# Reasoning through a nanobody interface

The target is a Tat pathway signal sequence domain protein.

Target sequence: MRRAAAFLALFTATSPAFAQDAGPLTVELNAAVEGSDGCTLSFLITNGGEADIGKAVFETVLFDTEGQVERLTLFDFGELPAGRPRVRQFTLSDTTCSGLSRLLVNGVTTCEAPIEGACTEGLRLTSRTDIEIIG

Starting nanobody, numbered sequentially along its chain: QVQLVESGGGLVQAGGSLRLSCAASGFTIKGSGVRWYRQAPGKEREWVAAISGSGRFTYYADSVKGRFTISRDNAKNTVYLQMNSLKPEDTAVYYCNVDRQVSRSRIGNYWGQGTQVTVSA

This is the structural model for those sequences.
Amino acid sequence: MRRAAAFLALFTATSPAFAQDAGPLTVELNAAVEGSDGCTLSFLITNGGEADIGKAVFETVLFDTEGQVERLTLFDFGELPAGRPRVRQFTLSDTTCSGLSRLLVNGVTTCEAPIEGACTEGLRLTSRTDIEIIG
Amino acid sequence: QVQLVESGGGLVQAGGSLRLSCAASGFTIKGSGVRWYRQAPGKEREWVAAISGSGRFTYYADSVKGRFTISRDNAKNTVYLQMNSLKPEDTAVYYCNVDRQVSRSRIGNYWGQGTQVTVSA
């Protein structure tokens, strides 16, 4: 009798799947620096999702050290590519950094992304400064 | 040019009501947070109330909570301060203020001219 059939093991190659869906977007208040023009806030933003964010605009409230409203403003973080951290800086005129205690994120006014919830689902807020960031 | 114009001030007896308006011209107030301040003669300016750009959140100083209501009408490019149960200590010039993004990285702080409110005993 002639030779037995070769066992061909079919290996299903599974492509590595990317681990992340819509979020989380991490917003870190990285620095607050006093200047002659006002208080400059530096944010480090990391888009942990799979899709680029074309524009992210957050509505915020800054409170003074007495707990009163100091500023109500929009931070336009702009384009936030997936998996790549970005630094965004904003100078608040007529405001001292030492006069600020807390930054509240009220919500997102603009989130241009192909995935629902890219700016809001699992949003993470941290601060390396004396200014607390909350949401 | 960016301009904020307050109106609706006047003389009123204690317990009365006034409605102040803050009308913006030269820019759209929609999406901008708006704050009301007041300053009595010889005193520092104090914060009174604020409304978020979305209009969903309002904030009040303790001295005015329950008596004052801030609101916005974006179609009229205007923010209002309804002042009820007025007291003589509410006598001041009232100012509105808005943050406006003047560049990608710079956020301006603009004031109106003020409107006088006088509350007689």

All structures and binding effects here are computed predictions, not experimental measurements.

## Design 1: S52P

Problem: What happens when S52P puts a proline into the binder's CDR2?

Solution: Predicted binding is stronger than for the starting nanobody, making this the best design so far. Like the serine, proline only grazes target E59, L72 and N106. Nearby, binder R56 gains a hydrogen bond to the target's N106 backbone and binder Y59 meets target F63, although binder F57 and Y59 lose contacts with target N106. Since proline restricts the backbone, the benefit may come from loop shape.

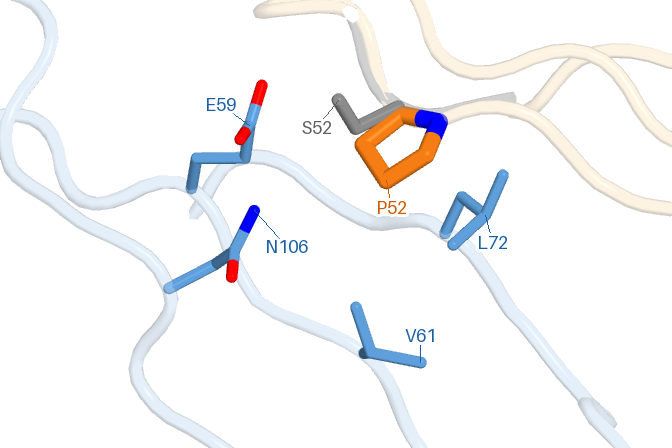
S52P near target E59, V61, L72 and N106, with the old side chain gray, the new one orange and target residues blue. In every panel, a dashed line is a polar contact in that particular model; the description keeps to bonds found in a majority of the models.

## Design 2: G33I+D99W

Problem: With P52 kept, how does the binder respond to G33I+D99W, in CDR1 and CDR3?

Solution: It is predicted to bind far worse, and no reliable bound structure emerges. Previously, binder G33 lay lightly against target L72, while binder D99 formed a salt bridge with target R71 and a hydrogen bond with target T73. Tryptophan removes that charge and both replacements add bulk, so either could be responsible. Neither is kept.

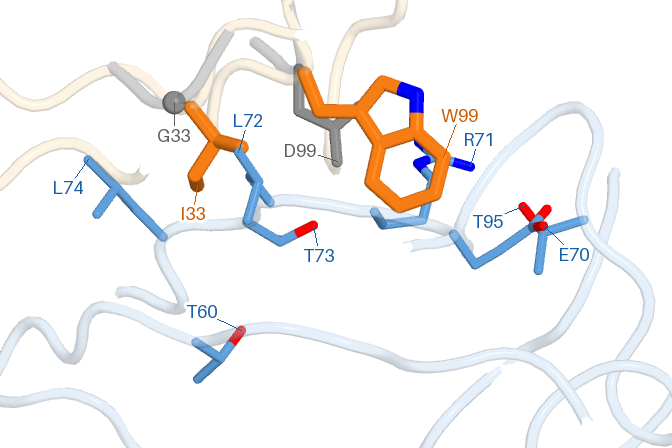
G33I+D99W laid onto the earlier design's pose, near target R71, L72 and T73.

## Design 3: S105N

Problem: What does S105N, a larger polar side chain in CDR3, do?

Solution: Predicted affinity is essentially unchanged, so S105 stays. Both serine and asparagine form a backbone-to-backbone hydrogen bond with target T91. That bond needs no side-chain atoms, which probably explains the tolerance.

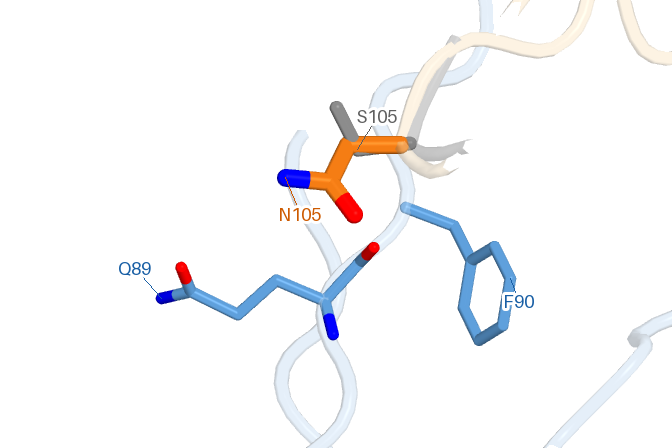
S105N beside target Q89 and F90.

## Design 4: R35E+R106N

Problem: R35E+R106N reverses a charge in CDR1 and removes one in CDR3. What follows?

Solution: Predicted affinity falls sharply, and the binder can no longer be placed with confidence. In the best design so far, binder R35 rests against the target stretch from V69 to L72 and hydrogen-bonds to the E70 backbone, while binder R106 forms a salt bridge with target D37. Glutamate might seem suited to nearby target R71, but its charged side chain cannot donate a hydrogen bond. The two effects cannot be separated, and both arginines stay.

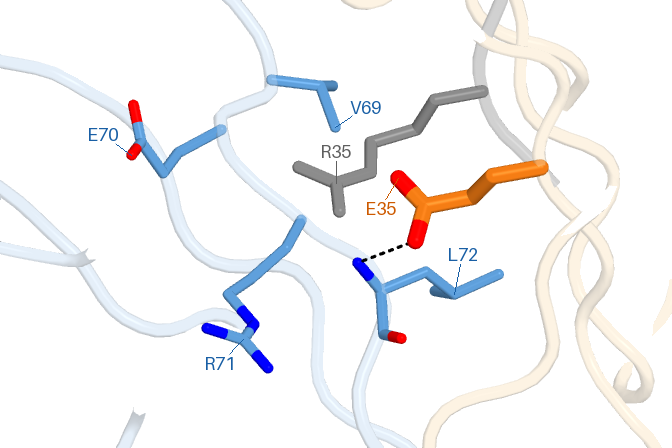
R35E with target V69, E70, R71 and L72.

## Design 5: R56K

Problem: R56K keeps a positive charge in CDR2 but changes its shape. Does that matter?

Solution: The design is predicted to bind about as well as the best design so far, which retains R56. Arginine hydrogen-bonds to the backbone of target N106, whereas lysine hardly reaches that residue. This suggests that the bond contributes little by itself.

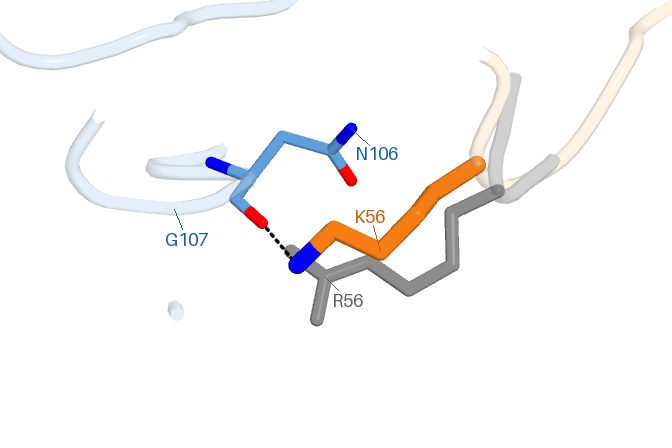
R56K near target N106 and G107.

## Design 6: N109Q

Problem: What comes of lengthening a CDR3 amide by one carbon with N109Q?

Solution: The modelled interaction gets stronger, and Q109 joins P52 in the best design so far. Asparagine and glutamine both lie against target R71, so the contacts do not explain the gain.

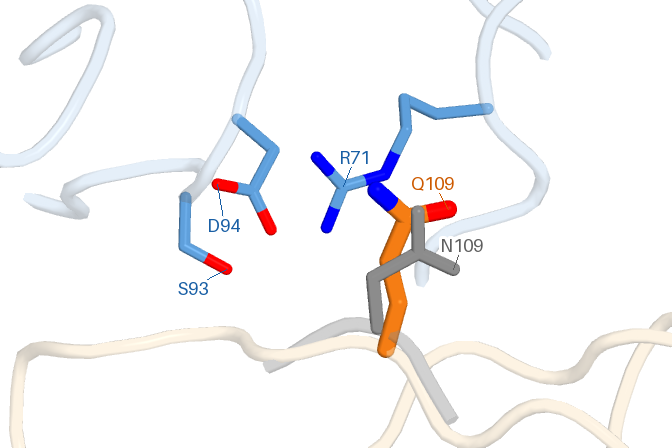
N109Q alongside target R71, S93 and D94.

## Design 7: G33D

Problem: How does the binder fare when G33D places an acid in CDR1?

Solution: Predicted binding is much weaker, and G33 is retained. Where glycine only brushed target L72, aspartate presses against target E59 and L72 and hydrogen-bonds to the T73 backbone. It also brings a negative charge close to E59, and binder R35 and A50 lose contact with target V69. Repulsion and crowding may outweigh the new bond. A need for a small residue here would also fit G33I+D99W.

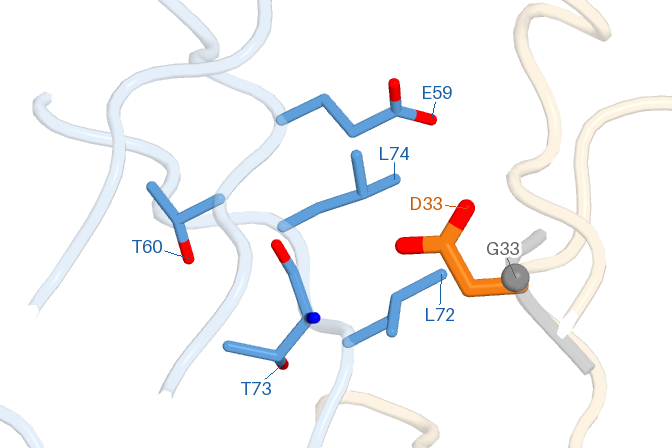
G33D among target E59, L72 and T73.

## Design 8: G53P+G108D

Problem: G53P+G108D replaces glycines in CDR2 and CDR3. What is the effect?

Solution: This design is predicted to bind more tightly and becomes the best design so far. Binder P53 trades glycine's backbone hydrogen bond to target E59 for packing against E59 and L74. Binder D108 hydrogen-bonds to target S93, which glycine scarcely reached. Binder P52 also settles against target L72, and binder Q101 against target L74. Stiffer loops and closer packing may both help, but neither replacement can be credited alone.

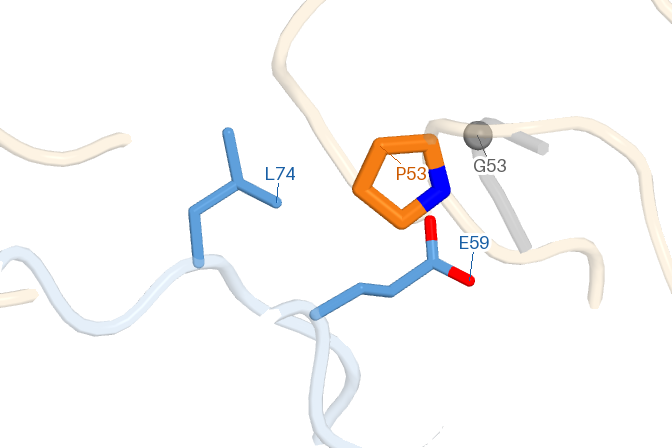
G53P next to target E59 and L74.

## Design 9: V34T+Q101Y

Problem: Starting from that design, what does V34T+Q101Y, in CDR1 and CDR3, bring?

Solution: Predicted affinity falls, so the pair is dropped. Binder position 34 stays in marginal contact with target L72. Binder Y101 preserves glutamine's packing and hydrogen bond with target L74, and also reaches target F90 and the D76 backbone. Elsewhere, hydrogen bonds appear, but binder R35, A50 and Y59 lose packing with target E70, L72 and F63, respectively. The local gains may cost the overall fit, though either replacement could be the cause.

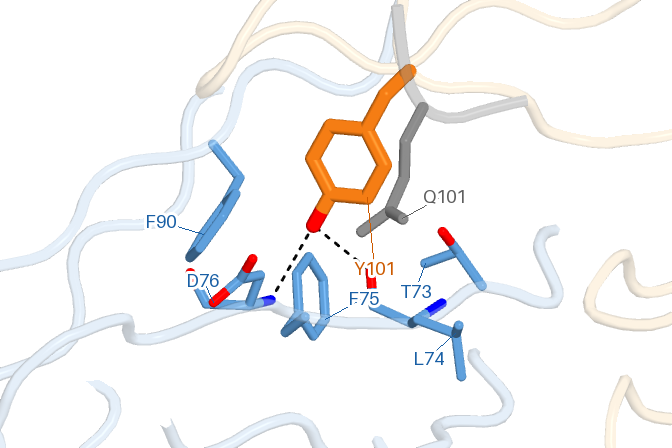
Q101Y with target L74, D76 and F90.

## Design 10: P52N

Problem: What if P52N puts a polar amide at this CDR2 position?

Solution: The binder is predicted to bind more weakly, and P52 stays. Asparagine adds a hydrogen bond to target E59 but gives up proline's packing against target L72, and binder Q101 no longer rests on target L74. The new bond apparently cannot make up for the ring's rigidity and nonpolar surface.

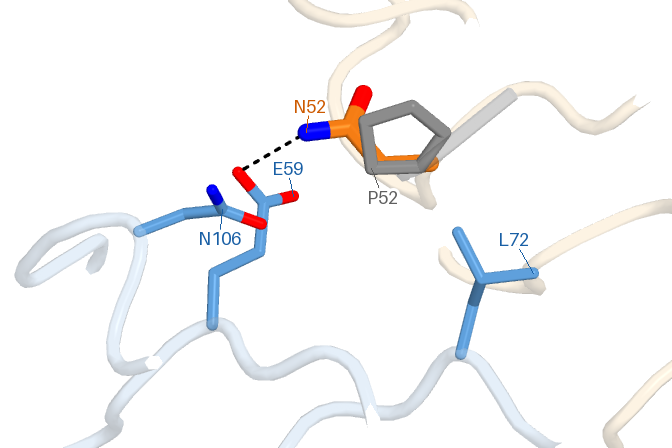
P52N near target E59, L72 and N106.

## Design 11: R35L+R56Y

Problem: R35L+R56Y exchanges arginines in CDR1 and CDR2 for uncharged residues. How does it compare?

Solution: The modelled interaction gets much weaker, and neither replacement is kept. Binder L35 still meets target R71 and L72 but loses both the packing and the hydrogen bond with E70. Binder Y56 makes no lasting contact, where R56 only skimmed target N106. Given that marginal role and the result of R35E+R106N, position 35 is the likelier cause, although it is never changed alone.

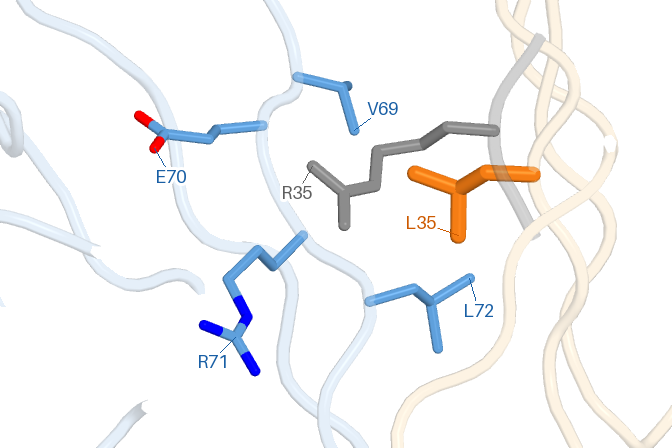
R35L beside target V69, E70, R71 and L72.

## Design 12: R104Q

Problem: What results from neutralizing a CDR3 charge with R104Q?

Solution: Predicted binding is weaker, so R104 remains. The arginine lies against target D76, though also near positively charged target R88. Glutamine makes only glancing contact with target D76, Q89 and F90. Binder Q101 also loses packing with target L74, and binder Q109 its bond to the target's S93 backbone. Arginine's reach toward acidic D76 seems to outweigh any repulsion.

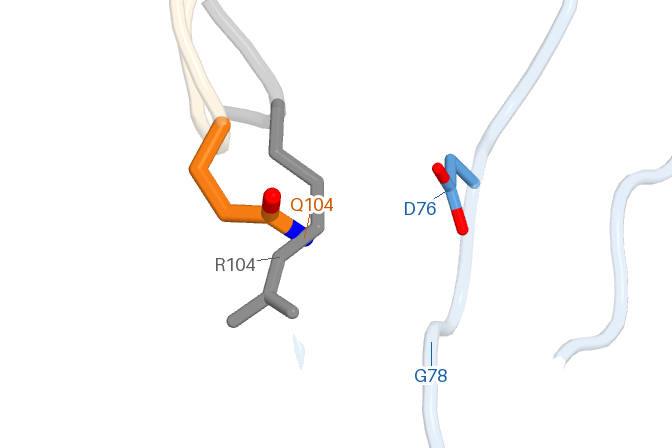
R104Q near target D76 and G78.

## Design 13: I51Y+P52V

Problem: How do the neighbouring CDR2 replacements I51Y+P52V play out?

Solution: The design is predicted to bind worse and is set aside. Binder position 51 hardly engages target L72 either way, and V52 meets target E59 and L72 as proline does. Amid other shifts, binder R35, A50 and Y59 lose packing with target E70, L72 and V61, respectively. Losing proline's constraint would fit the serine and asparagine results, but the bulky tyrosine could also contribute.

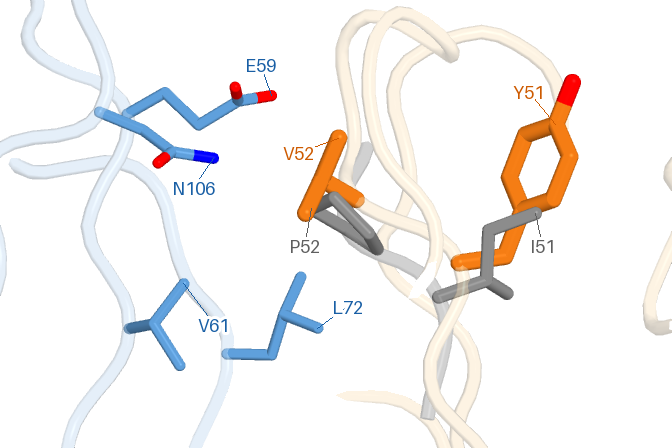
I51Y+P52V with target E59, V61, L72 and N106.

## Design 14: S105Q

Problem: What does the long amide of S105Q do in CDR3?

Solution: Predicted binding holds roughly steady, and S105 is kept. The main-chain hydrogen bond with target T91 persists, and binder Q109 gains a bond to the target's D94 backbone without evident benefit. As with asparagine, the backbone appears to do the work.

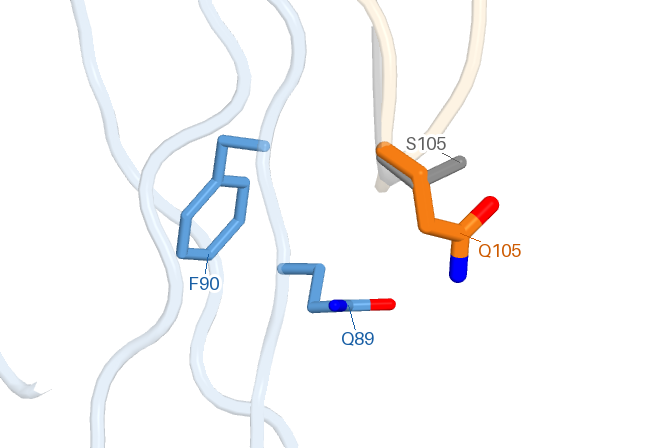
S105Q next to target Q89 and F90.

## Design 15: I107T

Problem: I107T makes a hydrophobic CDR3 residue smaller and polar. What happens?

Solution: Predicted affinity stays about the same, so I107 remains. Isoleucine nestles against target T73, F75, F90 and L92. Threonine keeps only the T73 packing but adds a hydrogen bond to that residue. Its backbone still bonds to target R71, T91 and S93, which may be why the lost packing costs so little.

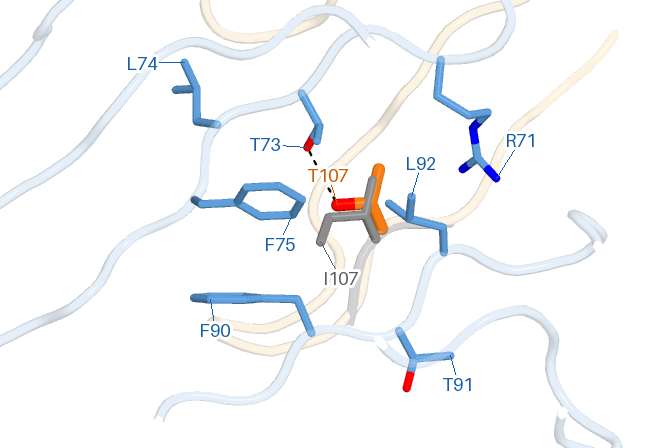
I107T among target T73, F75, F90 and L92.

## Design 16: I107V

Problem: What about I107V, with threonine's shape but no hydroxyl?

Solution: The modelled interaction is again comparable, and the replacement is not adopted. Valine keeps the backbone bonds and contact with target T73 and L92, but not F75 or F90. Together with threonine, it suggests that reaching those aromatic rings is optional.

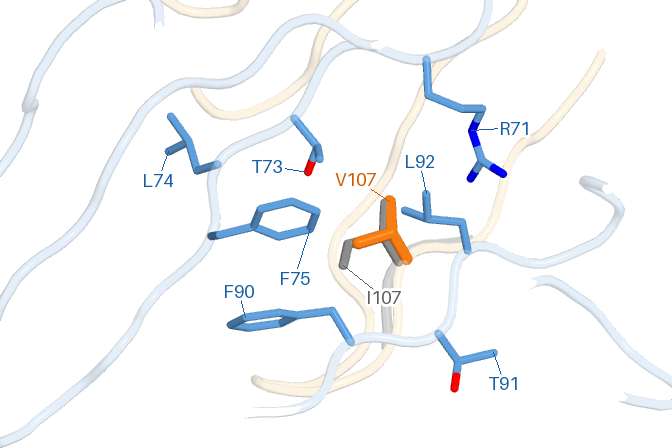
I107V with target T73, F75, F90 and L92.

## What this target wants from a binder

The best design overall is design 8, carrying S52P+G53P+G108D+N109Q. It is predicted to bind far better than the starting nanobody, and its interface is modelled with confidence.

Final sequence: QVQLVESGGGLVQAGGSLRLSCAASGFTIKGSGVRWYRQAPGKEREWVAAIPPSGRFTYYADSVKGRFTISRDNAKNTVYLQMNSLKPEDTAVYYCNVDRQVSRSRIDQYWGQGTQVTVSA

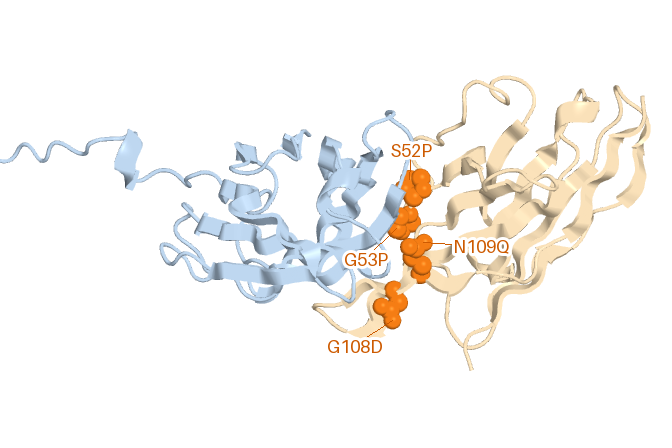
The whole final complex, with the target pale blue, the binder pale orange and side chains that differ from the start as orange spheres.

The predictions favor a rigid CDR2, with prolines at binder positions 52 and 53 against target E59, L72 and L74. The evidence is firmer for P52, since P53 arrives together with D108. Binder W47, A50 and Y59, never varied, cover nonpolar surface around target V69. In CDR1, the predictions favor glycine at 33 and, on the evidence of paired replacements, arginine at 35 to reach the target's E70 backbone.

In CDR3, the favored design sets binder D99 against target R71, binder R104 against target D76, and binder R106 against target D37. Binder Q101 bonds to target L74, and polar D108 and Q109 to target S93. Binder positions 105 and 107 pair their backbones with target T91 and S93, tolerating polar amides at 105 and smaller branched side chains at 107.

The predictions argue against enlarging binder position 33, replacing P52, or removing the charges at 35, 99, 104 and 106, although of those charges only 104 is tested alone. An added hydrogen bond or a larger side chain is no guarantee of stronger predicted binding, especially when packing elsewhere is lost.